Mutating a nanobody against the phosphocarrier protein HPr

A tryptophan on a helix of Bacillus HPr offers a binder a broad aromatic surface. Beside it lie a valine and a phenylalanine, with acidic residues to one side and a strand to the other.

The target sequence is: MRIEKNLIVTRKDGIYARPASEIVDGLKDYSCSVEFIFNDKKINAKSILQLMGLAVKRGAEIHVILDGEDADDALVFMQWFFK

The starting nanobody sequence is: QVQLQESGGGLVQPGGSLRLSCAASGFISSRSIMNWVRQAPGEGREWVSSISGRTGFTYYADSVKGRFTIARDNVKNTLYLLMDSLKSDDTAVYYCARGIPNLQSDYLPFDSWGQGTQVTVSS

In silico complex, binder last:
């Protein structure tokens, strides 16, 4: 199952230390691959170093690619995280 | 054929409790993302709660967190919404729905919906 979705980063600090750690921690419960694309860079969202390297600020739009049998569950988490 | 049917609505006083049920047929609800959505008179549809299919994680709108509980009975293929500490603002038609919610917009792109059950909270 492959799902692609654009999400707005709504966290006050964008995707820096604490939000990046929370994303990695939440995504560890899912077997699917999760990639973020921002400014033509594609990264593994399960890697805290790669997440922080994107330097995504609040209000930015990221493209999310989820691929695996639990991709739908992982997308619910991502949307809730950025609600 | 996928079907969802809600029941358990009614008239209740403020501070009261209700349990809503959603009987699912034509699919295995424990493998799907299931949702409760409500619509108050004259308003749009409001996402209330979700339960994830594989992990069973639950998610709640801020307006109901701590008061409502989403649950499922996999043997009966039935989704529940346990509502406690009801307020007049909770008056709405409640729907169960299958699919991935869209939590960053007012558009709720669910692929299957029930017919709804009325909950009325009044003194």
């Amino acid at each position: 199952m492959r799902i692609e979705k654009n999400l707005i980063v709504t966290r006050k600090d964008g995707i820096y230390a604490r939000p990046a750690s929370e994303i990695v921690d939440g995504l560890k419960d899912y077997s699917c691959s999760v990639e973020f694309i921002f400014n033509d860079k594609k990264i593994n969202a399960k890697s805290i170093l790669q997440l922080m390297g994107l330097a995504v600020k609040r209000g930015a739009e990221i493209h999310v690619i989820l691929d695996g049998e639990d991709a739908d569950d992982a997308l619910v988490f991502m949307q809730w995280f950025f609600k | 054929q996928v079907q969802l049917q809600e029941s358990g609505g009614g008239l209740v006083q403020p501070g009261g409790s209700l349990r809503l049920s959603c009987a699912a047929s034509g699919f295995i609800s424990s493998r799907s993302i299931m949702n409760w959505v409500r619509q108050a008179p004259g308003e749009g549809r409001e996402w209330v709660s979700s339960i994830s299919g594989r992990t069973g994680f639950t998610y709640y709108a801020d307006s109901v967190k701590g008061r409502f509980t989403i649950a499922r009975d996999n043997v009966k293929n039935t989704l529940y919404l346990l509502m406690d500490s009801l307020k007049s603002d909770d008056t709405a038609v409640y729907y169960c729905a299958r699919g991935i919610p869209n939590l960053q917009s007012d558009y709720l792109p669910f692929d299957s919906w029930g017919q709804g059950t009325q909950v009325t909270v009044s003194s």

Numbering is sequential along each chain and follows no antibody scheme. The binder's CDR1 and CDR2 loops face the acidic region around target Asp72 and Asp73, with CDR2 extending to the tryptophan, Trp80. CDR3 runs past target Gln79 to the strand at Leu7 and Ile8. Every structure and outcome here comes from computing and comparing predicted complexes, and none is measured. Each trial mutates the best design so far, called the parent sequence.

Trial 1 combines Y59W and I100W, and predicted affinity declines steeply. In the parent sequence, binder Tyr59 rests against target Val76, Phe77 and Trp80, while binder Ile100 meets target Asp72 and Leu75. The variant cannot be placed reliably on HPr. Tryptophan may be too bulky at either position, or at both.

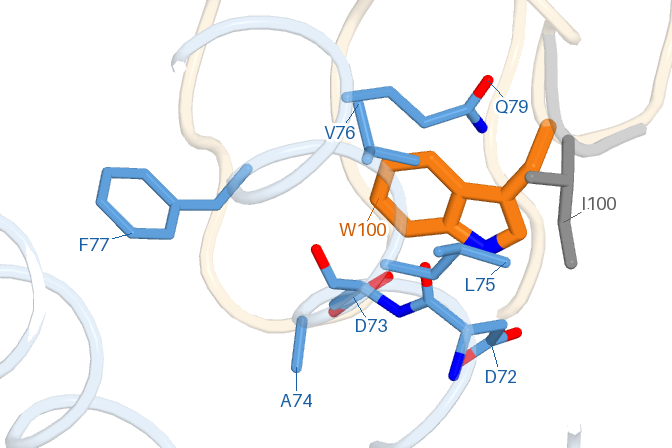
I100W is laid onto the parent's pose near target Asp72, Leu75 and Val76, with the old side chain gray, the new one orange and target residues blue. In every panel, a dashed line is a polar contact in that particular model; the description keeps to bonds found in a majority of the models.

If you make N102L and Q104L, as in trial 2, predicted binding goes far down. Binder Asn102 only grazes target Lys5 and Gln79, but binder Gln104 lies against target Leu7 and Ile8 and hydrogen bonds to the backbone of Ile8 and Phe82. No dependable complex emerges for the variant. Leucine cannot make an amide's hydrogen bonds, which makes position 104 the likelier cause.

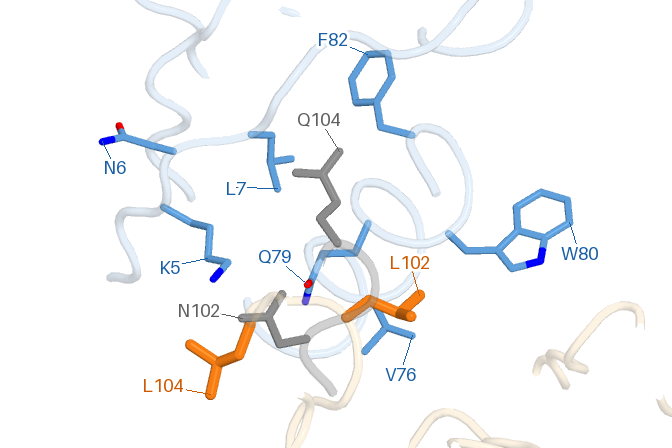
N102L and Q104L are laid onto the parent's pose beside target Lys5, Leu7, Gln79 and Phe82.

After N102W and L103N in trial 3, modelled affinity is much lower. Binder Leu103 normally leans on target Gln79 and Trp80 and makes a backbone hydrogen bond to Gln79. The variant has no convincing placement. Asparagine may cover the indole poorly, or the new tryptophan may crowd CDR3.

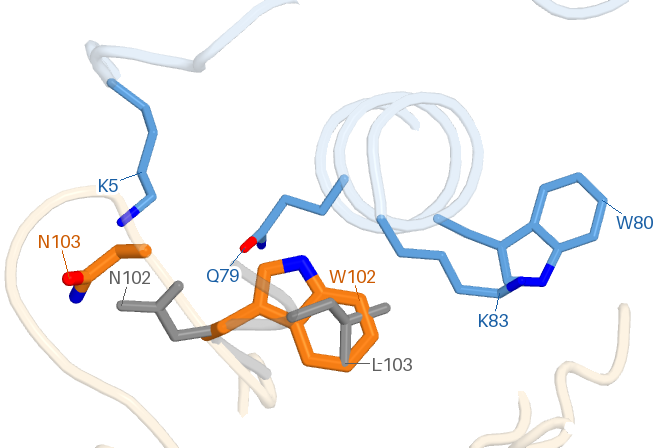
N102W and L103N are laid onto the parent's pose near target Lys5, Gln79 and Trp80.

Introduced alone in trial 4, Y59F improves predicted affinity. Binder Phe59 touches target Val76, Phe77 and Trp80 just as tyrosine does, so this nonpolar patch plausibly prefers a ring with no hydroxyl to desolvate. Elsewhere, binder Thr55 gains a hydrogen bond to target Asp73, and binder Arg54 loses contact with target Asp70. Y59F enters the parent sequence.

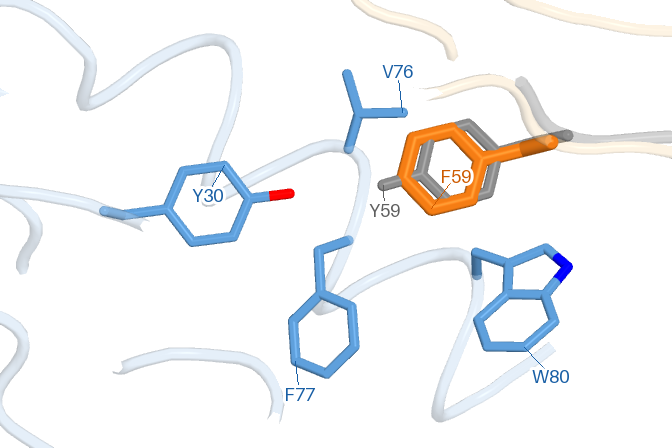
Y59F is shown with target Tyr30, Val76, Phe77 and Trp80.

When trial 5 introduces G53N and F57N, the computed verdict is impaired binding. Binder Gly53 makes a backbone hydrogen bond to target Asp73, whereas Asn53 holds no lasting contact. Binder Phe57 lies on target Asp29 and Tyr30, whereas Asn57 only brushes Tyr30. Binder Arg54 also loses its backbone bond to Asp73, although binder Ser52 gains a hydrogen bond there. A side chain at 53 may be distorting the CDR2 turn.

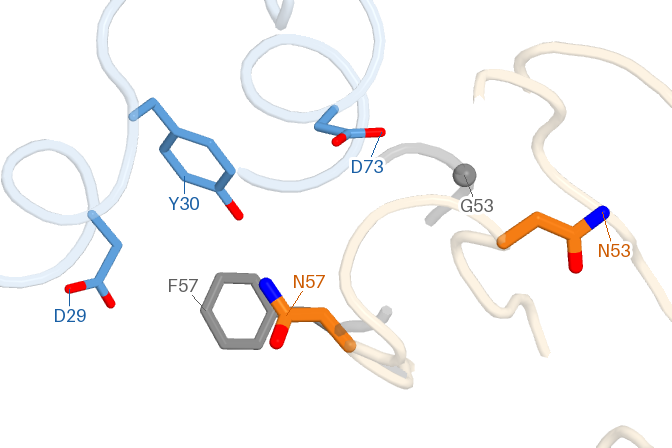
G53N and F57N appear beside target Asp29, Tyr30 and Asp73.

Trial 6, with I33R and F59V, gives a binder predicted to be far looser than the parent sequence. Binder Ile33 in CDR1 sits against target Asp72 and Val76, and no trustworthy pose shows what replaces those contacts. Arginine might seem suited to the nearby acids, but it may be too long for the space. Valine may also be too short to cover the patch beneath binder Phe59.

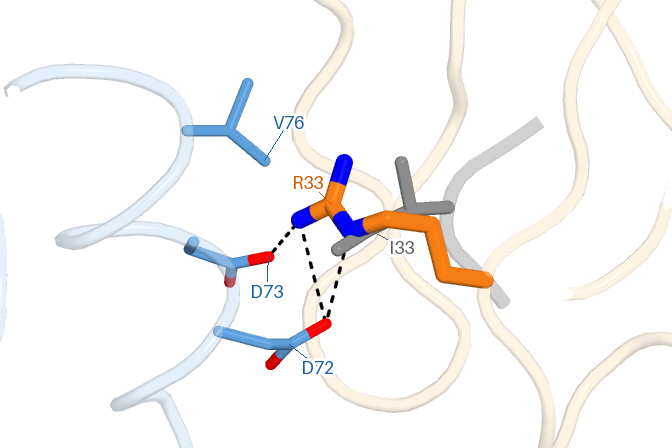
I33R is shown near target Asp72, Asp73 and Val76.

Trial 7 pairs F59Y with Q104I, and computed affinity declines sharply. The restored binder Tyr59 touches target Val76 and Trp80 but misses Phe77. Binder Ile104 touches only target Lys5, giving up glutamine's bonds to the target backbone, and binder Thr55 loses its hydrogen bonds to target Asp73. Undoing trial 4 probably explains part of the fall, with the missing amide adding to it.

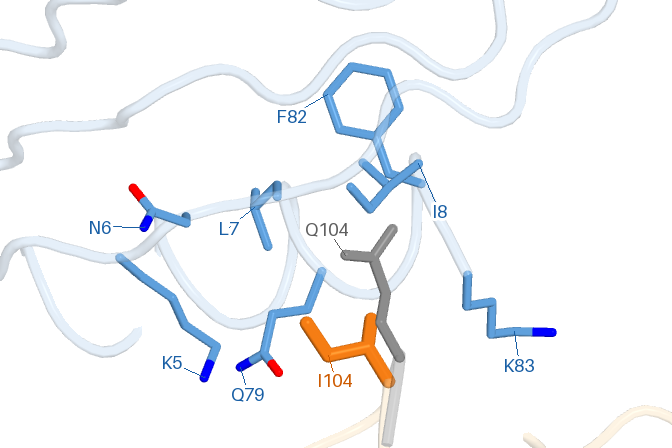
Q104I is shown among target Lys5, Leu7, Ile8 and Phe82.

If you make I33P and F57N, as in trial 8, predicted binding goes up. The compact binder Pro33 keeps isoleucine's contacts with target Asp72 and Val76. Binder Asn57 now hydrogen bonds to target Asp29 and Tyr30, polar groups that phenylalanine can only lie against. Binder Thr55 gains contact with Asp29 while losing its bonds to target Asp73. Since F57N also appears in trial 5, the accompanying mutation seems to matter. Both mutations join the parent sequence.

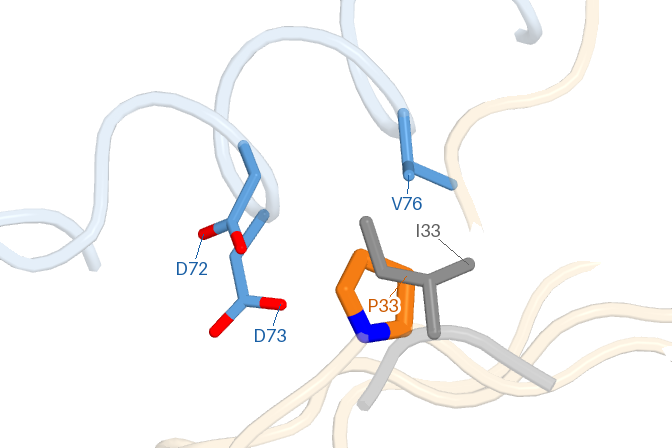
I33P is shown beside target Asp72, Asp73 and Val76.

After G53A and Q104T in trial 9, expected affinity is much lower. Binder Ala53 retains the backbone hydrogen bond to target Asp73. Binder Thr104, however, merely skims target Lys5, Leu7 and Gln79, and the bonds to the target backbone disappear. Threonine is polar but probably too short for the job, though a cost from alanine cannot be excluded.

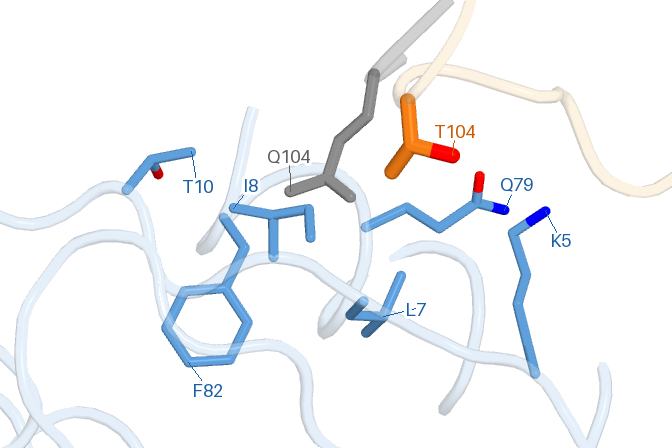
Q104T appears with target Lys5, Leu7, Ile8, Gln79 and Phe82.

Introduced together in trial 10, P33R and P101R severely compromise predicted affinity. Both binder prolines rest on target Val76, and Pro101 also makes a backbone hydrogen bond to target Gln79. The variant finds no reliable docking position. Long, charged side chains probably fit poorly around the valine, and losing proline may also loosen the loops.

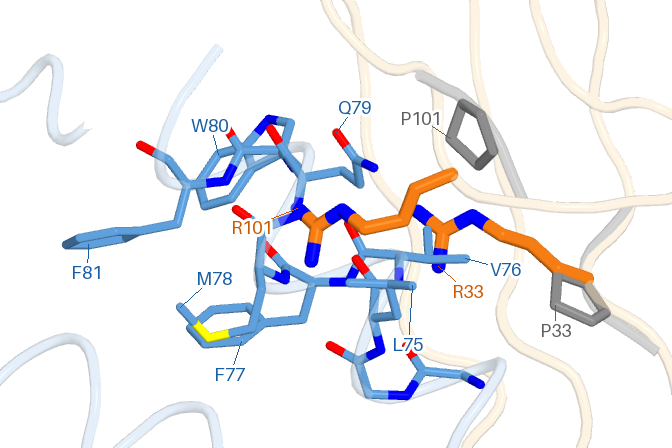
P33R and P101R are laid onto the parent's pose along target Asp73, Val76, Gln79 and Trp80.

When trial 11 introduces N57F alone, the predicted verdict is weaker binding. Binder Phe57 still meets target Asp29 and Tyr30, but without asparagine's hydrogen bonds, and binder Thr55 loses contact with Asp29. This reversal isolates position 57. With Pro33 in the binder, asparagine is favored over phenylalanine, probably because it engages those polar groups.

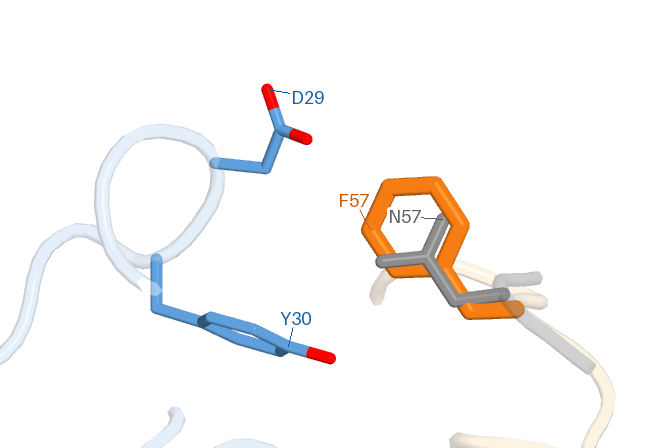
N57F is shown against target Asp29 and Tyr30.

Trial 12, with P33W and N57R, yields a binder modelled as looser than the parent sequence. Binder Trp33 hydrogen bonds to target Asp72 and touches Asp73 and Val76. Binder Arg57 keeps a bond to target Tyr30 and reaches Phe77, but lets go of Asp29. Target Asp73 gains a hydrogen bond from binder Ser52 and a salt bridge from binder Arg54, yet loses its backbone bonds with binder Gly53 and Arg54. The larger residues may displace CDR2 at a cost the new contacts do not repay.

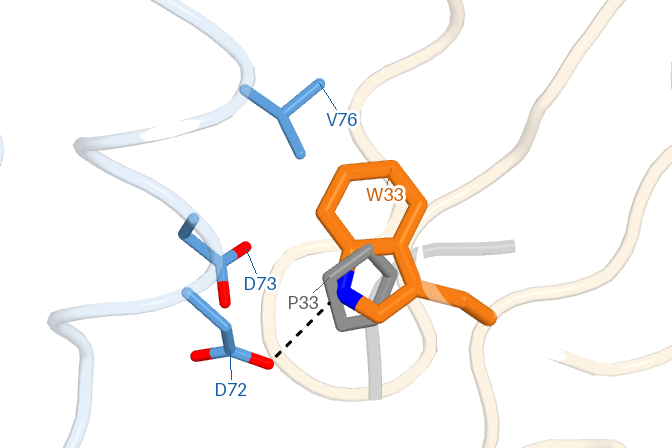
P33W is shown beside target Asp72, Asp73 and Val76.

Trial 13 makes R54K, and predicted affinity scarcely departs from that of the parent sequence. Like arginine, binder Lys54 lies against target Glu69 and makes a backbone hydrogen bond to target Asp73. Keeping both the positive charge and the main-chain contact probably explains the tolerance. The parent sequence retains Arg54.

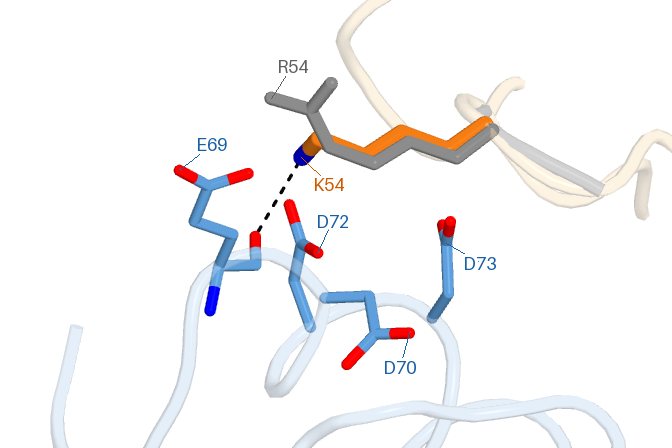
R54K appears with target Glu69, Asp70, Asp72 and Asp73.

If you make R54Y and P101K, as in trial 14, computed binding drops greatly. No credible pose remains from which to read new contacts. Tyrosine removes a positive charge beside target Glu69, while lysine replaces the proline ring on target Val76. Trial 10 also replaces binder Pro101, which suggests that it matters, but neither trial isolates it.

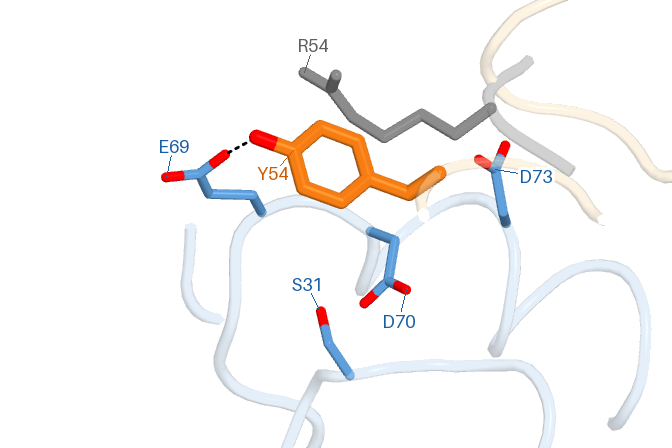
R54Y is laid onto the parent's pose near target Glu69, Asp70 and Asp73.

After I100P in trial 15, predicted affinity is about the same. Binder Pro100 touches target Asp72 and Leu75 as isoleucine does, so a modest nonpolar side chain appears sufficient here. The parent sequence keeps Ile100.

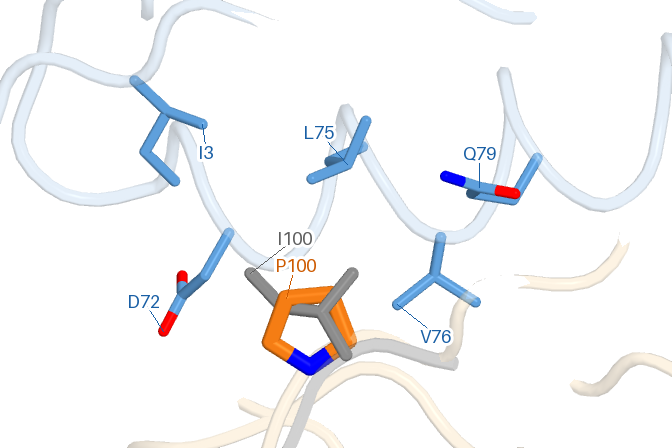
I100P is shown near target Asp72, Leu75, Val76 and Gln79.

Introduced in trial 16, S52G and N57H improve modelled affinity. Binder Ser52 presses against target Asp73, whereas Gly52 hardly reaches it, and binder Thr55 now settles on Asp73 with backbone and side-chain hydrogen bonds. Binder His57 lies against target Asp29 and Tyr30, keeping a hydrogen bond only to Tyr30. Glycine may give the turn room, and histidine may combine the benefits of a ring and a polar group, but their shares cannot be separated. Both are carried forward.

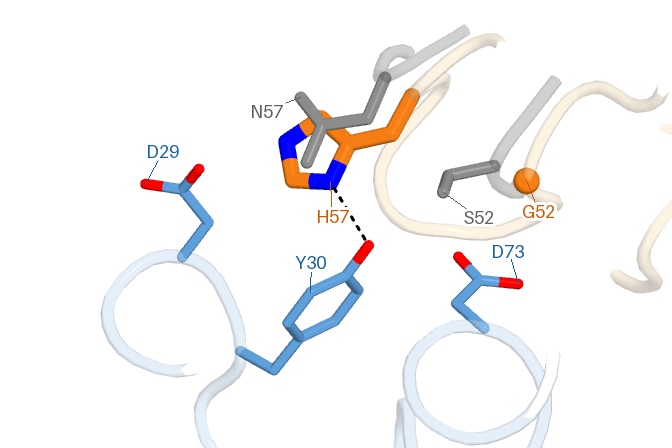
S52G and N57H appear beside target Asp29, Tyr30 and Asp73.

When trial 17 introduces R54K and Q104G, the computed verdict is impaired binding. Binder Lys54 keeps arginine's contacts and adds a hydrogen bond to the backbone of target Glu69. Binder Gly104 retains none of glutamine's hold on target Leu7, Ile8 and Phe82. Because R54K is neutral in trial 13, the missing glutamine is the likelier cause.

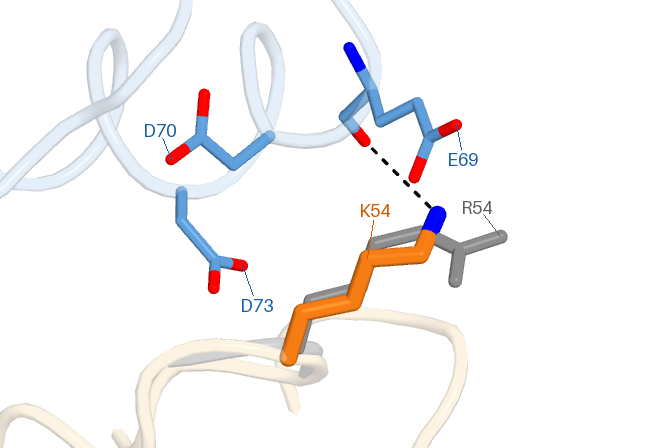
R54K is shown with target Glu69, Asp70 and Asp73.

The best design overall comes from trial 16. It differs from the start by I33P, S52G, F57H and Y59F, and is predicted to bind far better, with a confidently modelled interface.

Its sequence is: QVQLQESGGGLVQPGGSLRLSCAASGFISSRSPMNWVRQAPGEGREWVSSIGGRTGHTFYADSVKGRFTIARDNVKNTLYLLMDSLKSDDTAVYYCARGIPNLQSDYLPFDSWGQGTQVTVSS

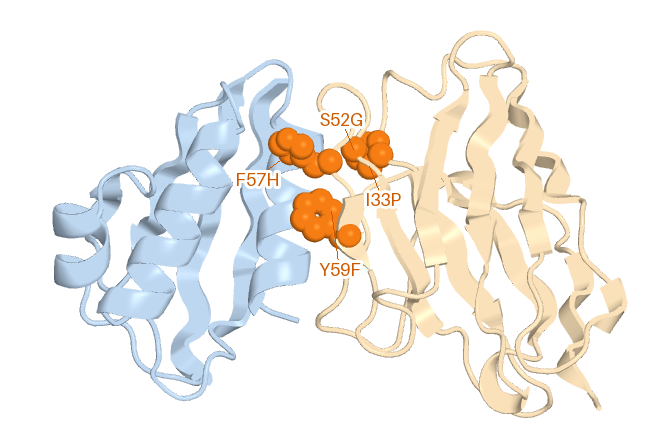
The whole final complex shows the target in pale blue, the binder in pale orange and the side chains that differ from the start as orange spheres.

The predictions favor a binder that covers target Val76, Phe77 and Trp80 with nonpolar side chains: phenylalanine at 59, a compact residue such as proline at 33, proline at 101 and leucine at 103. The binder's framework assists, with Trp47 against target Trp80 and Asp62 in a salt bridge with target Lys83. Binder position 100 accepts isoleucine or proline.

Around that core, the predictions favor well-placed hydrogen bonds. In CDR2, this means glycines at 52 and 53, arginine or lysine at 54 beside target Glu69, and threonine at 55, in a turn that grips target Asp73. Binder position 57 suits histidine or asparagine facing target Asp29 and Tyr30. In CDR3, glutamine at 104 reaches the backbone of target Ile8 and Phe82, and every variant lacking it fares worse. The changes to avoid, inferred from paired mutations, are replacing that glutamine, adding a side chain at 53, placing bulky residues at 33, putting long charged ones at 101, and moving away from a phenyl-sized ring at 59.